# Tuning a minibinder for a bacterial DUF721 protein

The target is a bacterial protein containing a DUF721 domain. Its binding site is mostly helical, bordered by loops and a short stretch of strand.

Target sequence: MSDKPIQRVGDALERYLEKSGLTDRLAQASVIEEWPRLVGERIARVCQPESVSQDGTLFVKVSSGAWMQELQLMTPEILERLRAEGKKINRIMWRAA

Starting minibinder, 94 residues: DEELDEDELKFLLMLKRKLKKLFEPDFEVLIELIKEVPKKFIKEPKNSKKITGGLSKKYTIIGLKFVRNILKEAGIDDEEIIEEVEKYFEEFFN

Predicted starting complex, target first:
Amino acid sequence: MSDKPIQRVGDALERYLEKSGLTDRLAQASVIEEWPRLVGERIARVCQPESVSQDGTLFVKVSSGAWMQELQLMTPEILERLRAEGKKINRIMWRAA
Amino acid sequence: DEELDEDELKFLLMLKRKLKKLFEPDFEVLIELIKEVPKKFIKEPKNSKKITGGLSKKYTIIGLKFVRNILKEAGIDDEEIIEEVEKYFEEFFN
Repeated sequence: MSDKPIQRVGDALERYLEKSGLTDRLAQASVIEEWPRLVGERIARVCQPESVSQDGTLFVKVSSGAWMQELQLMTPEILERLRAEGKKINRIMWRAA
Repeated sequence: DEELDEDELKFLLMLKRKLKKLFEPDFEVLIELIKEVPKKFIKEPKNSKKITGGLSKKYTIIGLKFVRNILKEAGIDDEEIIEEVEKYFEEFFN
């Protein structure tokens, strides 16, 4: 009988985000809030993301200079984790505090 | 469509999370979710001072556009329902 059912709000939300171009931008914005879950507590204790540019650059302040080189070496692993979560981050800029 | 600043993106991210949990468009539940949102973004002082009209209007405009378009994507095109959502949203932010 019904030709088209009313869809769930969650499904409509996802379609709207794609049509409006917000899917990637909101995923990028969520990285700052989800940082400890994404990189783990050990890394989250020594750095904090500050912003994400629209082109996918994540700016991260490093609070312990001893960690700077290790974080730079870990960049590919961290980027792969962010990519697997759909966060659309292409590179990380680590900054000394 | 203007470029959204970081606070606007956080506001929409919060709305997205609330709306993602809805199974069907329940008007009363949607209204209650919208009413809860402003507390985190209004930053009201204890002496009941309100966010300035410009800041409150900014989030009202973005939030209404977001919710209205999602309802239309869900197949809800009843103008009375949309107007009721807009009324509650504006009443809360003003």

The binder's first helix lies against target L13, L17 and R25 through E34, while its fourth covers target A12 through K19. All structures here, and all verdicts on binding, come from computation rather than measurement. Each step adds binder mutations to the reference, the best design so far.

## E6→D/K20→G/P25→Q/K65→R

Is E6→D/K20→G/P25→Q/K65→R beneficial, detrimental or neutral? Detrimental, by prediction. Binder D6 settles against target S51, and loop residue Q25 exchanges proline's packing on target I6 and V9 for a backbone hydrogen bond to V9. That trade may cost something, as may the helix-loosening glycine at 20.

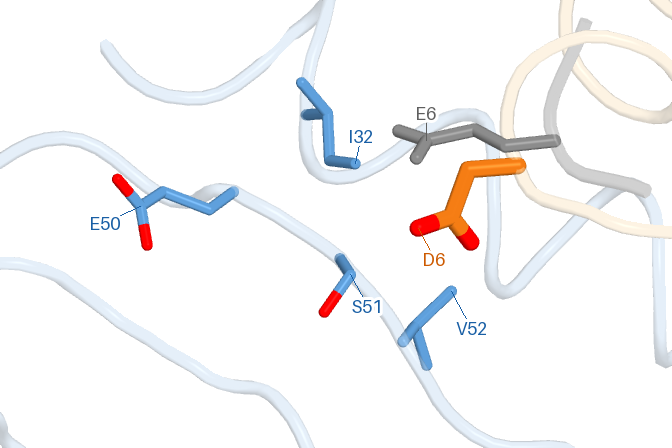
E6→D near target I32, E50, S51 and V52, with the old side chain gray, the new orange and target residues blue. The close-ups each come from a single predicted structure, whose polar contacts are dashed; a bond that most other predictions lack is treated as absent in the text.

## L9→W/L19→I/I70→L/E73→R

Is L9→W/L19→I/I70→L/E73→R likely to reinforce the interaction? No, it is likely much undermined, and no reliable complex emerges. In the reference, binder E73 forms salt bridges with target R15 and K19, so arginine would face like charges. Tryptophan may also crowd the spot where binder L9 meets target R25.

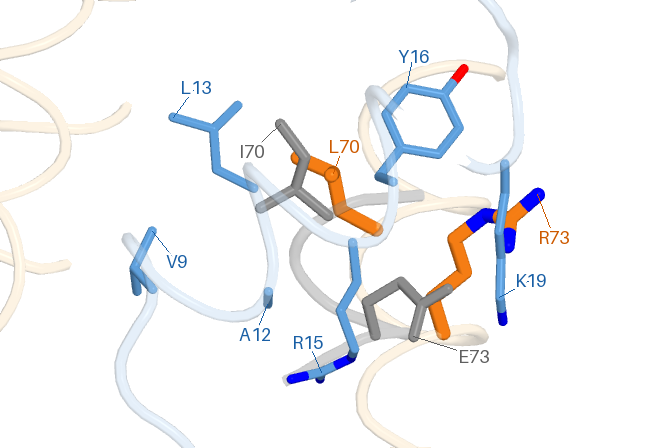
E73→R and I70→L overlaid on the reference pose, near target A12, L13, R15, Y16 and K19.

## E3→D/F23→E/G53→K/K58→R

Is the design a worse binder after E3→D/F23→E/G53→K/K58→R? No, it is predicted to bind about the same, and the reference stays. Binder position 23 goes from packing on target R8 to grazing it, suggesting that this ring is dispensable. The other positions have little or no contact.

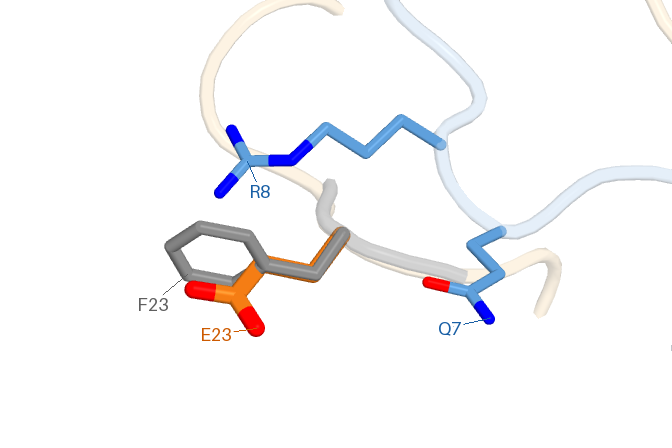
F23→E beside target Q7 and R8.

## L9→Y/L12→F/K65→F

Does L9→Y/L12→F/K65→F make binding stronger or weaker? Far weaker, as modelled, with no trustworthy placement. Binder L9 rests on target R25, and L12 skims target L26. Two aromatic rings here may hold the helices apart.

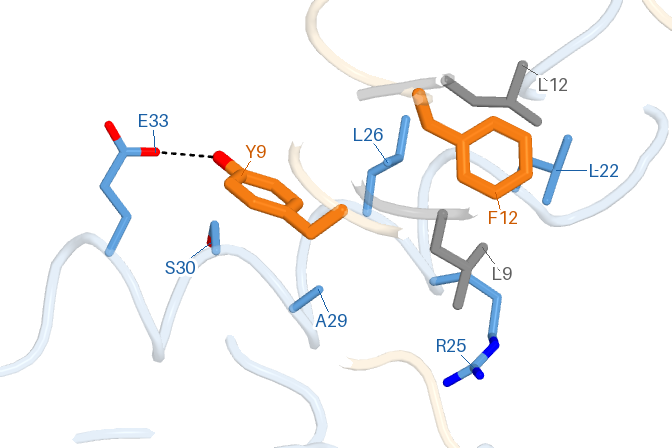
L9→Y and L12→F facing target R25, L26 and A29.

## L4→K/E6→D/L9→A/N69→S

Which describes L4→K/E6→D/L9→A/N69→S: beneficial, detrimental or neutral? The prediction is strongly detrimental, leaving the arrangement uncertain. Alanine would offer target R25 less surface than leucine does, and serine may be too short to keep binder N69's hydrogen bond to target Y16.

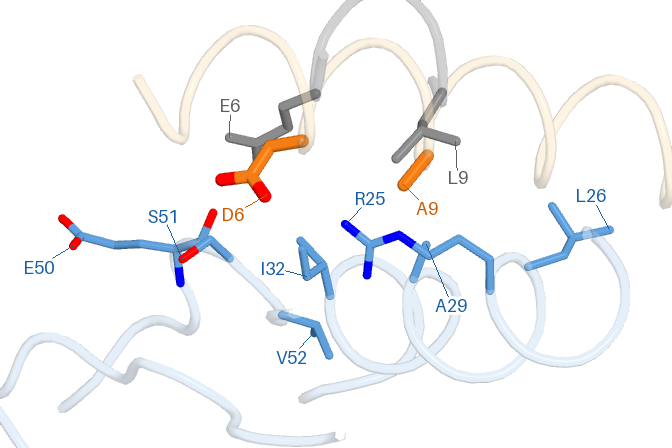
E6→D and L9→A near target R25, A29 and S51.

## E6→T/K20→T/L55→S

Should E6→T/K20→T/L55→S reinforce the interaction? Yes, it is likely reinforced, and this variant becomes the reference. Binder E6 only brushed target I32 and E50, whereas T6 packs on target S51 and hydrogen-bonds to the backbone of V52. Threonine offers a hydroxyl to the strand and removes a negative charge near target E50. Since binder T20 hardly reaches the target and S55 makes no lasting contact, T6 is the plausible, unproven source of the gain.

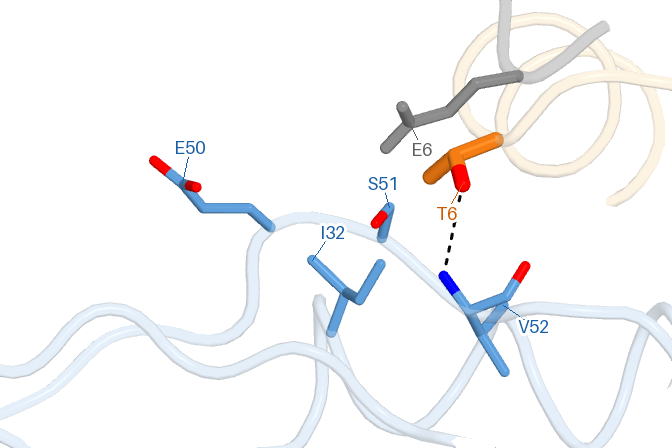
E6→T beside target I32, E50, S51 and V52.

## F66→L/E73→D/A74→Q/I76→T

Does F66→L/E73→D/A74→Q/I76→T leave a worse binder? Yes, it is expected to bind worse. Binder L66 keeps target L13 and Y16 but misses L17 and L22, which phenylalanine reached. The shorter D73 keeps the salt bridge to target R15 but loses K19, and binder N69's hydrogen bond disappears. New contacts along the first helix apparently do not compensate.

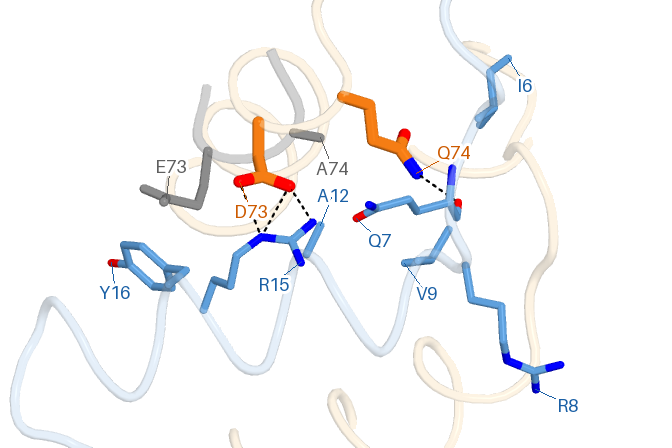
E73→D and A74→Q near target Q7, A12, R15 and Y16.

## T20→Y/F66→R/N69→W

Is binding stronger or weaker with T20→Y/F66→R/N69→W? Much weaker, by computation, and the binder finds no convincing position. Arginine at 66 would push a charge into the greasy patch of target L13, Y16, L17 and L22. Tryptophan at 69 probably cannot reproduce asparagine's fit against target Y16.

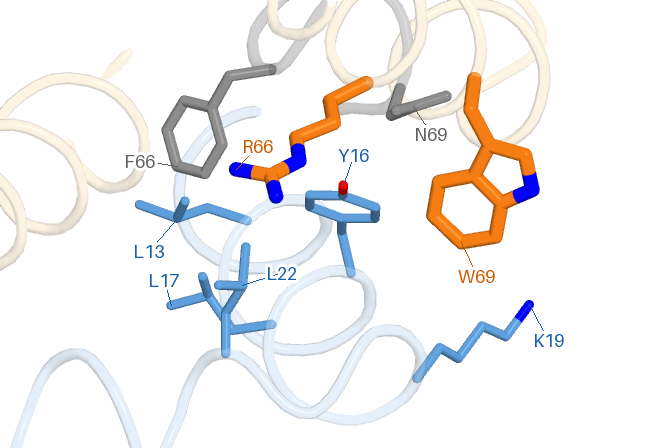
F66→R and N69→W overlaid on the reference pose, near target L13, Y16, L17 and L22.

## L9→A/E73→L/I76→V

Would you call L9→A/E73→L/I76→V beneficial, detrimental or neutral? Severely detrimental in the model, which yields no dependable complex. Leucine at 73 cannot form salt bridges with target R15 and K19, while alanine at 9 would thin the packing on target R25 and A29.

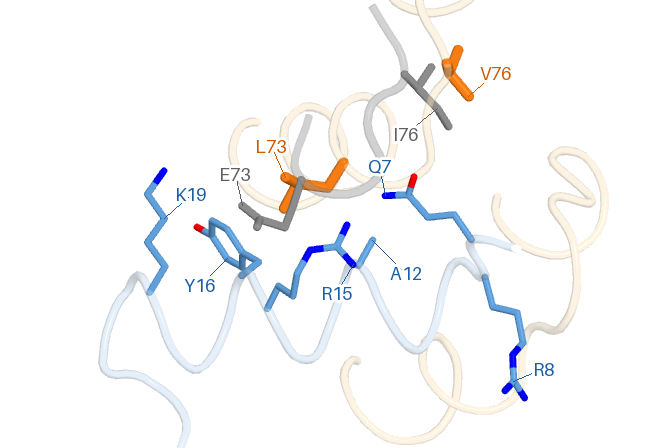
E73→L and I76→V near target R15, Y16 and K19.

## K16→L/L19→Y/A74→L

Is K16→L/L19→Y/A74→L likely to bolster the interaction? No, it is likely undermined badly, with the docking unresolved. Binder K16 lies across target L13 and L17, where leucine would seem reasonable, so the contacts give no clear explanation. Added bulk at 19 and 74, both close to the target, may be responsible.

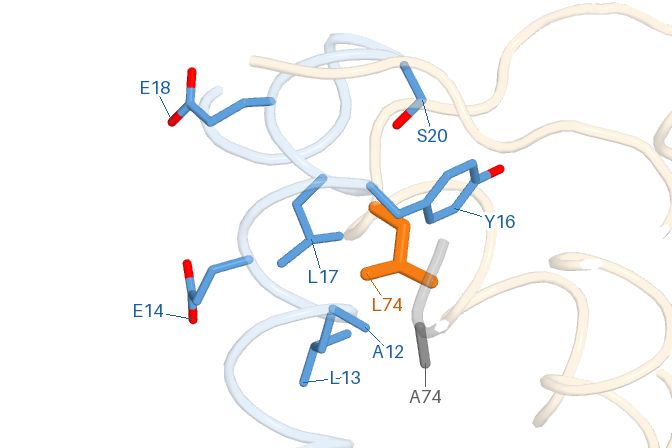
A74→L overlaid on the reference pose, with target A12, L13 and Y16.

## E2→R/E3→Q/F66→S

Is this a poorer binder after E2→R/E3→Q/F66→S? Yes, it is predicted to bind far worse, without a credible pose. Binder E2 and E3 contribute little contact, so suspicion falls on position 66, where a small polar serine would leave the target's hydrophobic patch uncovered.

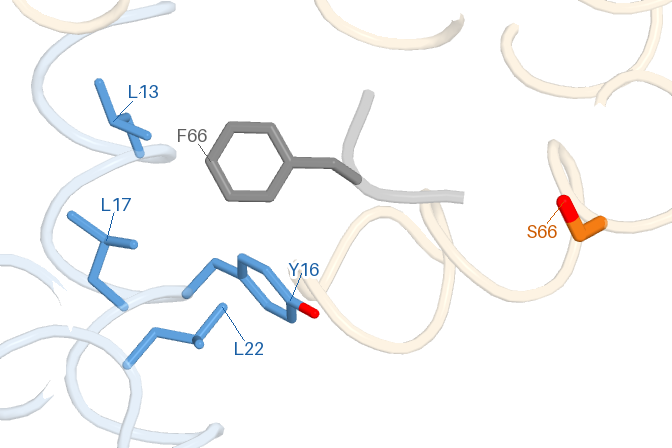
F66→S overlaid on the reference pose, facing target L13, Y16, L17 and L22.

## L4→E/L9→Y/E73→Q/A74→V

Stronger or weaker binding after L4→E/L9→Y/E73→Q/A74→V? Much weaker, according to a prediction that cannot place the binder reliably. Glutamine at 73 keeps glutamate's length but lacks the charge that pairs with target R15 and K19. Tyrosine again displaces binder L9 from target R25 and A29, so the blame cannot be separated.

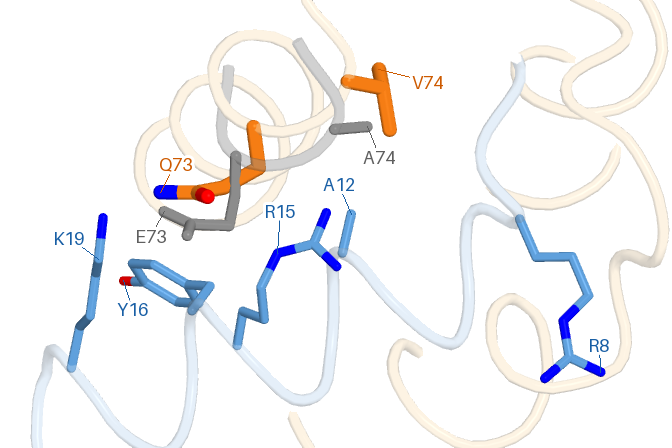
E73→Q and A74→V near target A12, R15, Y16 and K19.

## T6→S/T60→V/G63→L/I70→V

Is T6→S/T60→V/G63→L/I70→V helpful, harmful or neutral? Very harmful, as computed. Binder S6 loses both of threonine's contacts with the target strand, suggesting that a hydroxyl alone is insufficient. V70 no longer packs on target A12, and binder F66 loses target L17. Positions 60 and 63 make no stable target contact, though they could alter the binder's own packing.

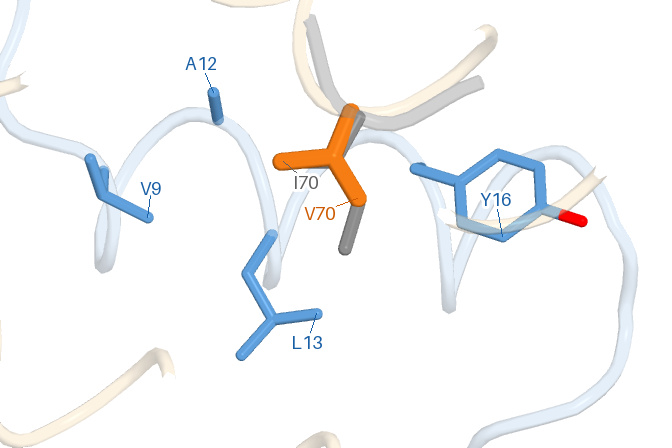
I70→V against target V9, A12, L13 and Y16.

## L13→M/L19→N/F23→W

Can L13→M/L19→N/F23→W be expected to reinforce the interaction? No, it is likely greatly undermined, and no well-defined complex forms. Binder L13 packs on target L26 and S30, where flexible methionine may fit less snugly. Asparagine at 19 also puts a polar group near target V9 and L13.

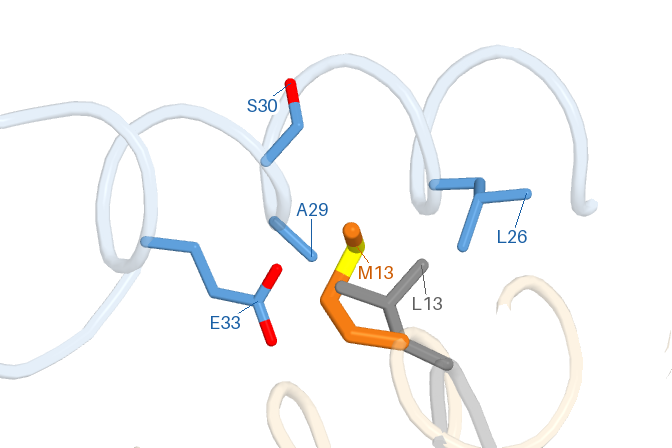
L13→M facing target L26, A29, S30 and E33.

## L4→F/L9→V/L19→I/I70→F

Does the design bind worse with L4→F/L9→V/L19→I/I70→F? Yes, far worse in the prediction, with its position in doubt. All four remain hydrophobic, which points to shape. Phenylalanine may overfill binder I70's seat among target A12, L13 and Y16, and valine at 9 may fall short of target R25.

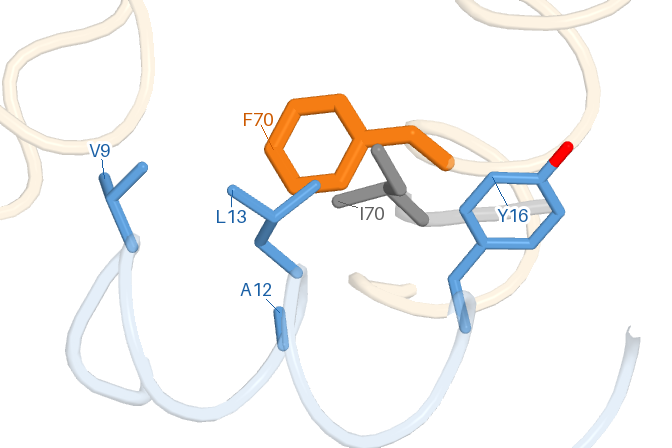
I70→F against target V9, A12, L13 and Y16.

## L19→K/P25→Y/N69→Y

Which word fits binding with L19→K/P25→Y/N69→Y, stronger or weaker? Weaker, by a wide modelled margin, and no pose is convincing. Tyrosine at 69 may disrupt the hydrogen bond to target Y16. Lysine at 19 and tyrosine at 25 also bring polar tips toward hydrophobic target V9.

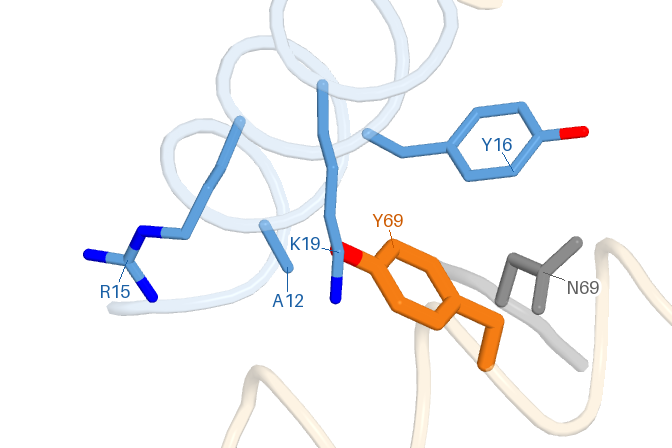
N69→Y near target A12, R15, Y16 and K19.

## F23→P/E24→N/P25→F/E28→D

Does F23→P/E24→N/P25→F/E28→D count as beneficial, detrimental or neutral? It is predicted to be beneficial, and becomes the reference. Binder F25 packs on target V9 as proline did, while P23 and N24 touch only lightly and D28 has no steady contact. Binder A74 gains a backbone hydrogen bond to target Q7. Moving the proline and the ring may reshape the loop and seat this end of the target better, but no single mutation can be credited.

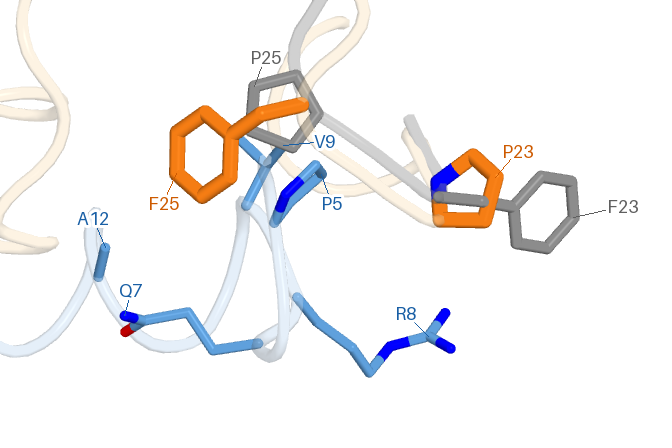
P25→F and F23→P beside target Q7, R8 and V9.

## L13→K/T20→I/D77→N

Is L13→K/T20→I/D77→N likely to strengthen the interaction? No, it is likely undermined sharply. Binder K13 gains a salt bridge to target E33 but loses leucine's packing on S30, and I20 now packs on target L13. Meanwhile binder T6 loses target S51 and V52, suggesting that the first helix shifts at a cost the new contacts cannot repay.

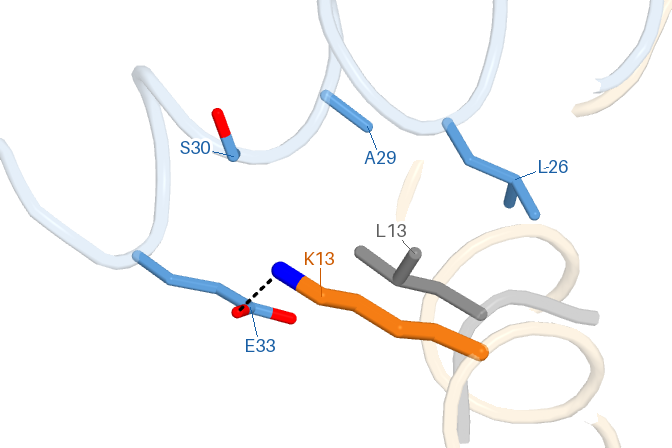
L13→K facing target L26, S30 and E33.

## K10→L/K58→R/A74→G

Is the binder worse off after K10→L/K58→R/A74→G? No, its predicted binding is about the same, so the reference stays. Binder L10 adds packing on target A29, I32 and E33, while G74 gives up the packing and hydrogen bond at target Q7. These may cancel, as R58 stays out of contact.

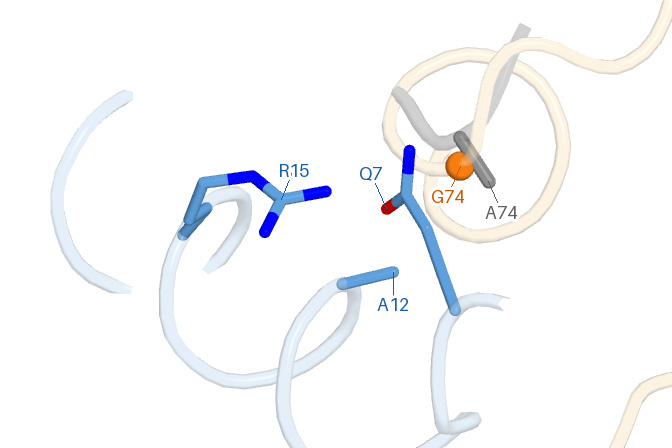
A74→G near target Q7, A12 and R15.

## What this target wants

The best design carries E6→T/K20→T/L55→S and F23→P/E24→N/P25→F/E28→D. It is predicted to bind far better than the start, with a confidently modelled interface.

Final sequence: DEELDTDELKFLLMLKRKLTKLPNFDFDVLIELIKEVPKKFIKEPKNSKKITGGSSKKYTIIGLKFVRNILKEAGIDDEEIIEEVEKYFEEFFN

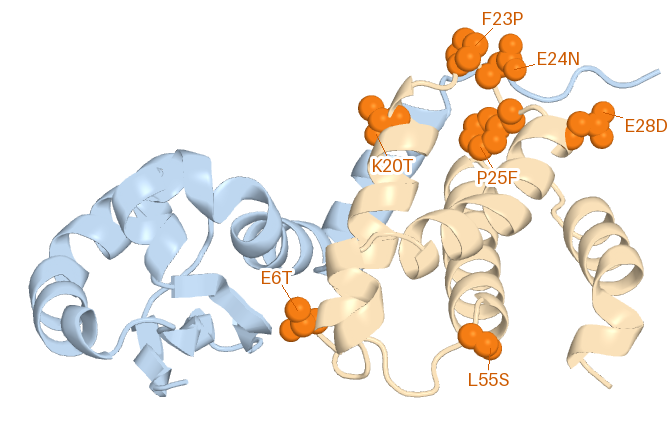
The final complex, with the target pale blue, the binder pale orange and side chains that differ from the start as orange spheres.

Because mutations came in groups, preferences at single positions are inferences. On the binder's first helix, the predictions favor threonine at 6 for target S51 and V52, and leucines at 9 and 13 for the target helix spanning R25 to S30. Binder K16 covers target L13 and L17, R17 pairs with target E33, and hydrophobic L22 and F25 cover target V9.

On the fourth helix, they favor phenylalanine at 66 and isoleucine at 70 around target L13 and Y16, and asparagine at 69 to hydrogen-bond with Y16. Position 73 suits glutamate, which has both the charge and the reach for target R15 and K19, and position 74 suits a small residue.

They argue against resizing binder L9 or I70, shrinking or charging F66, removing E73's negative charge, and accepting new contacts at the expense of T6's hold on the target strand.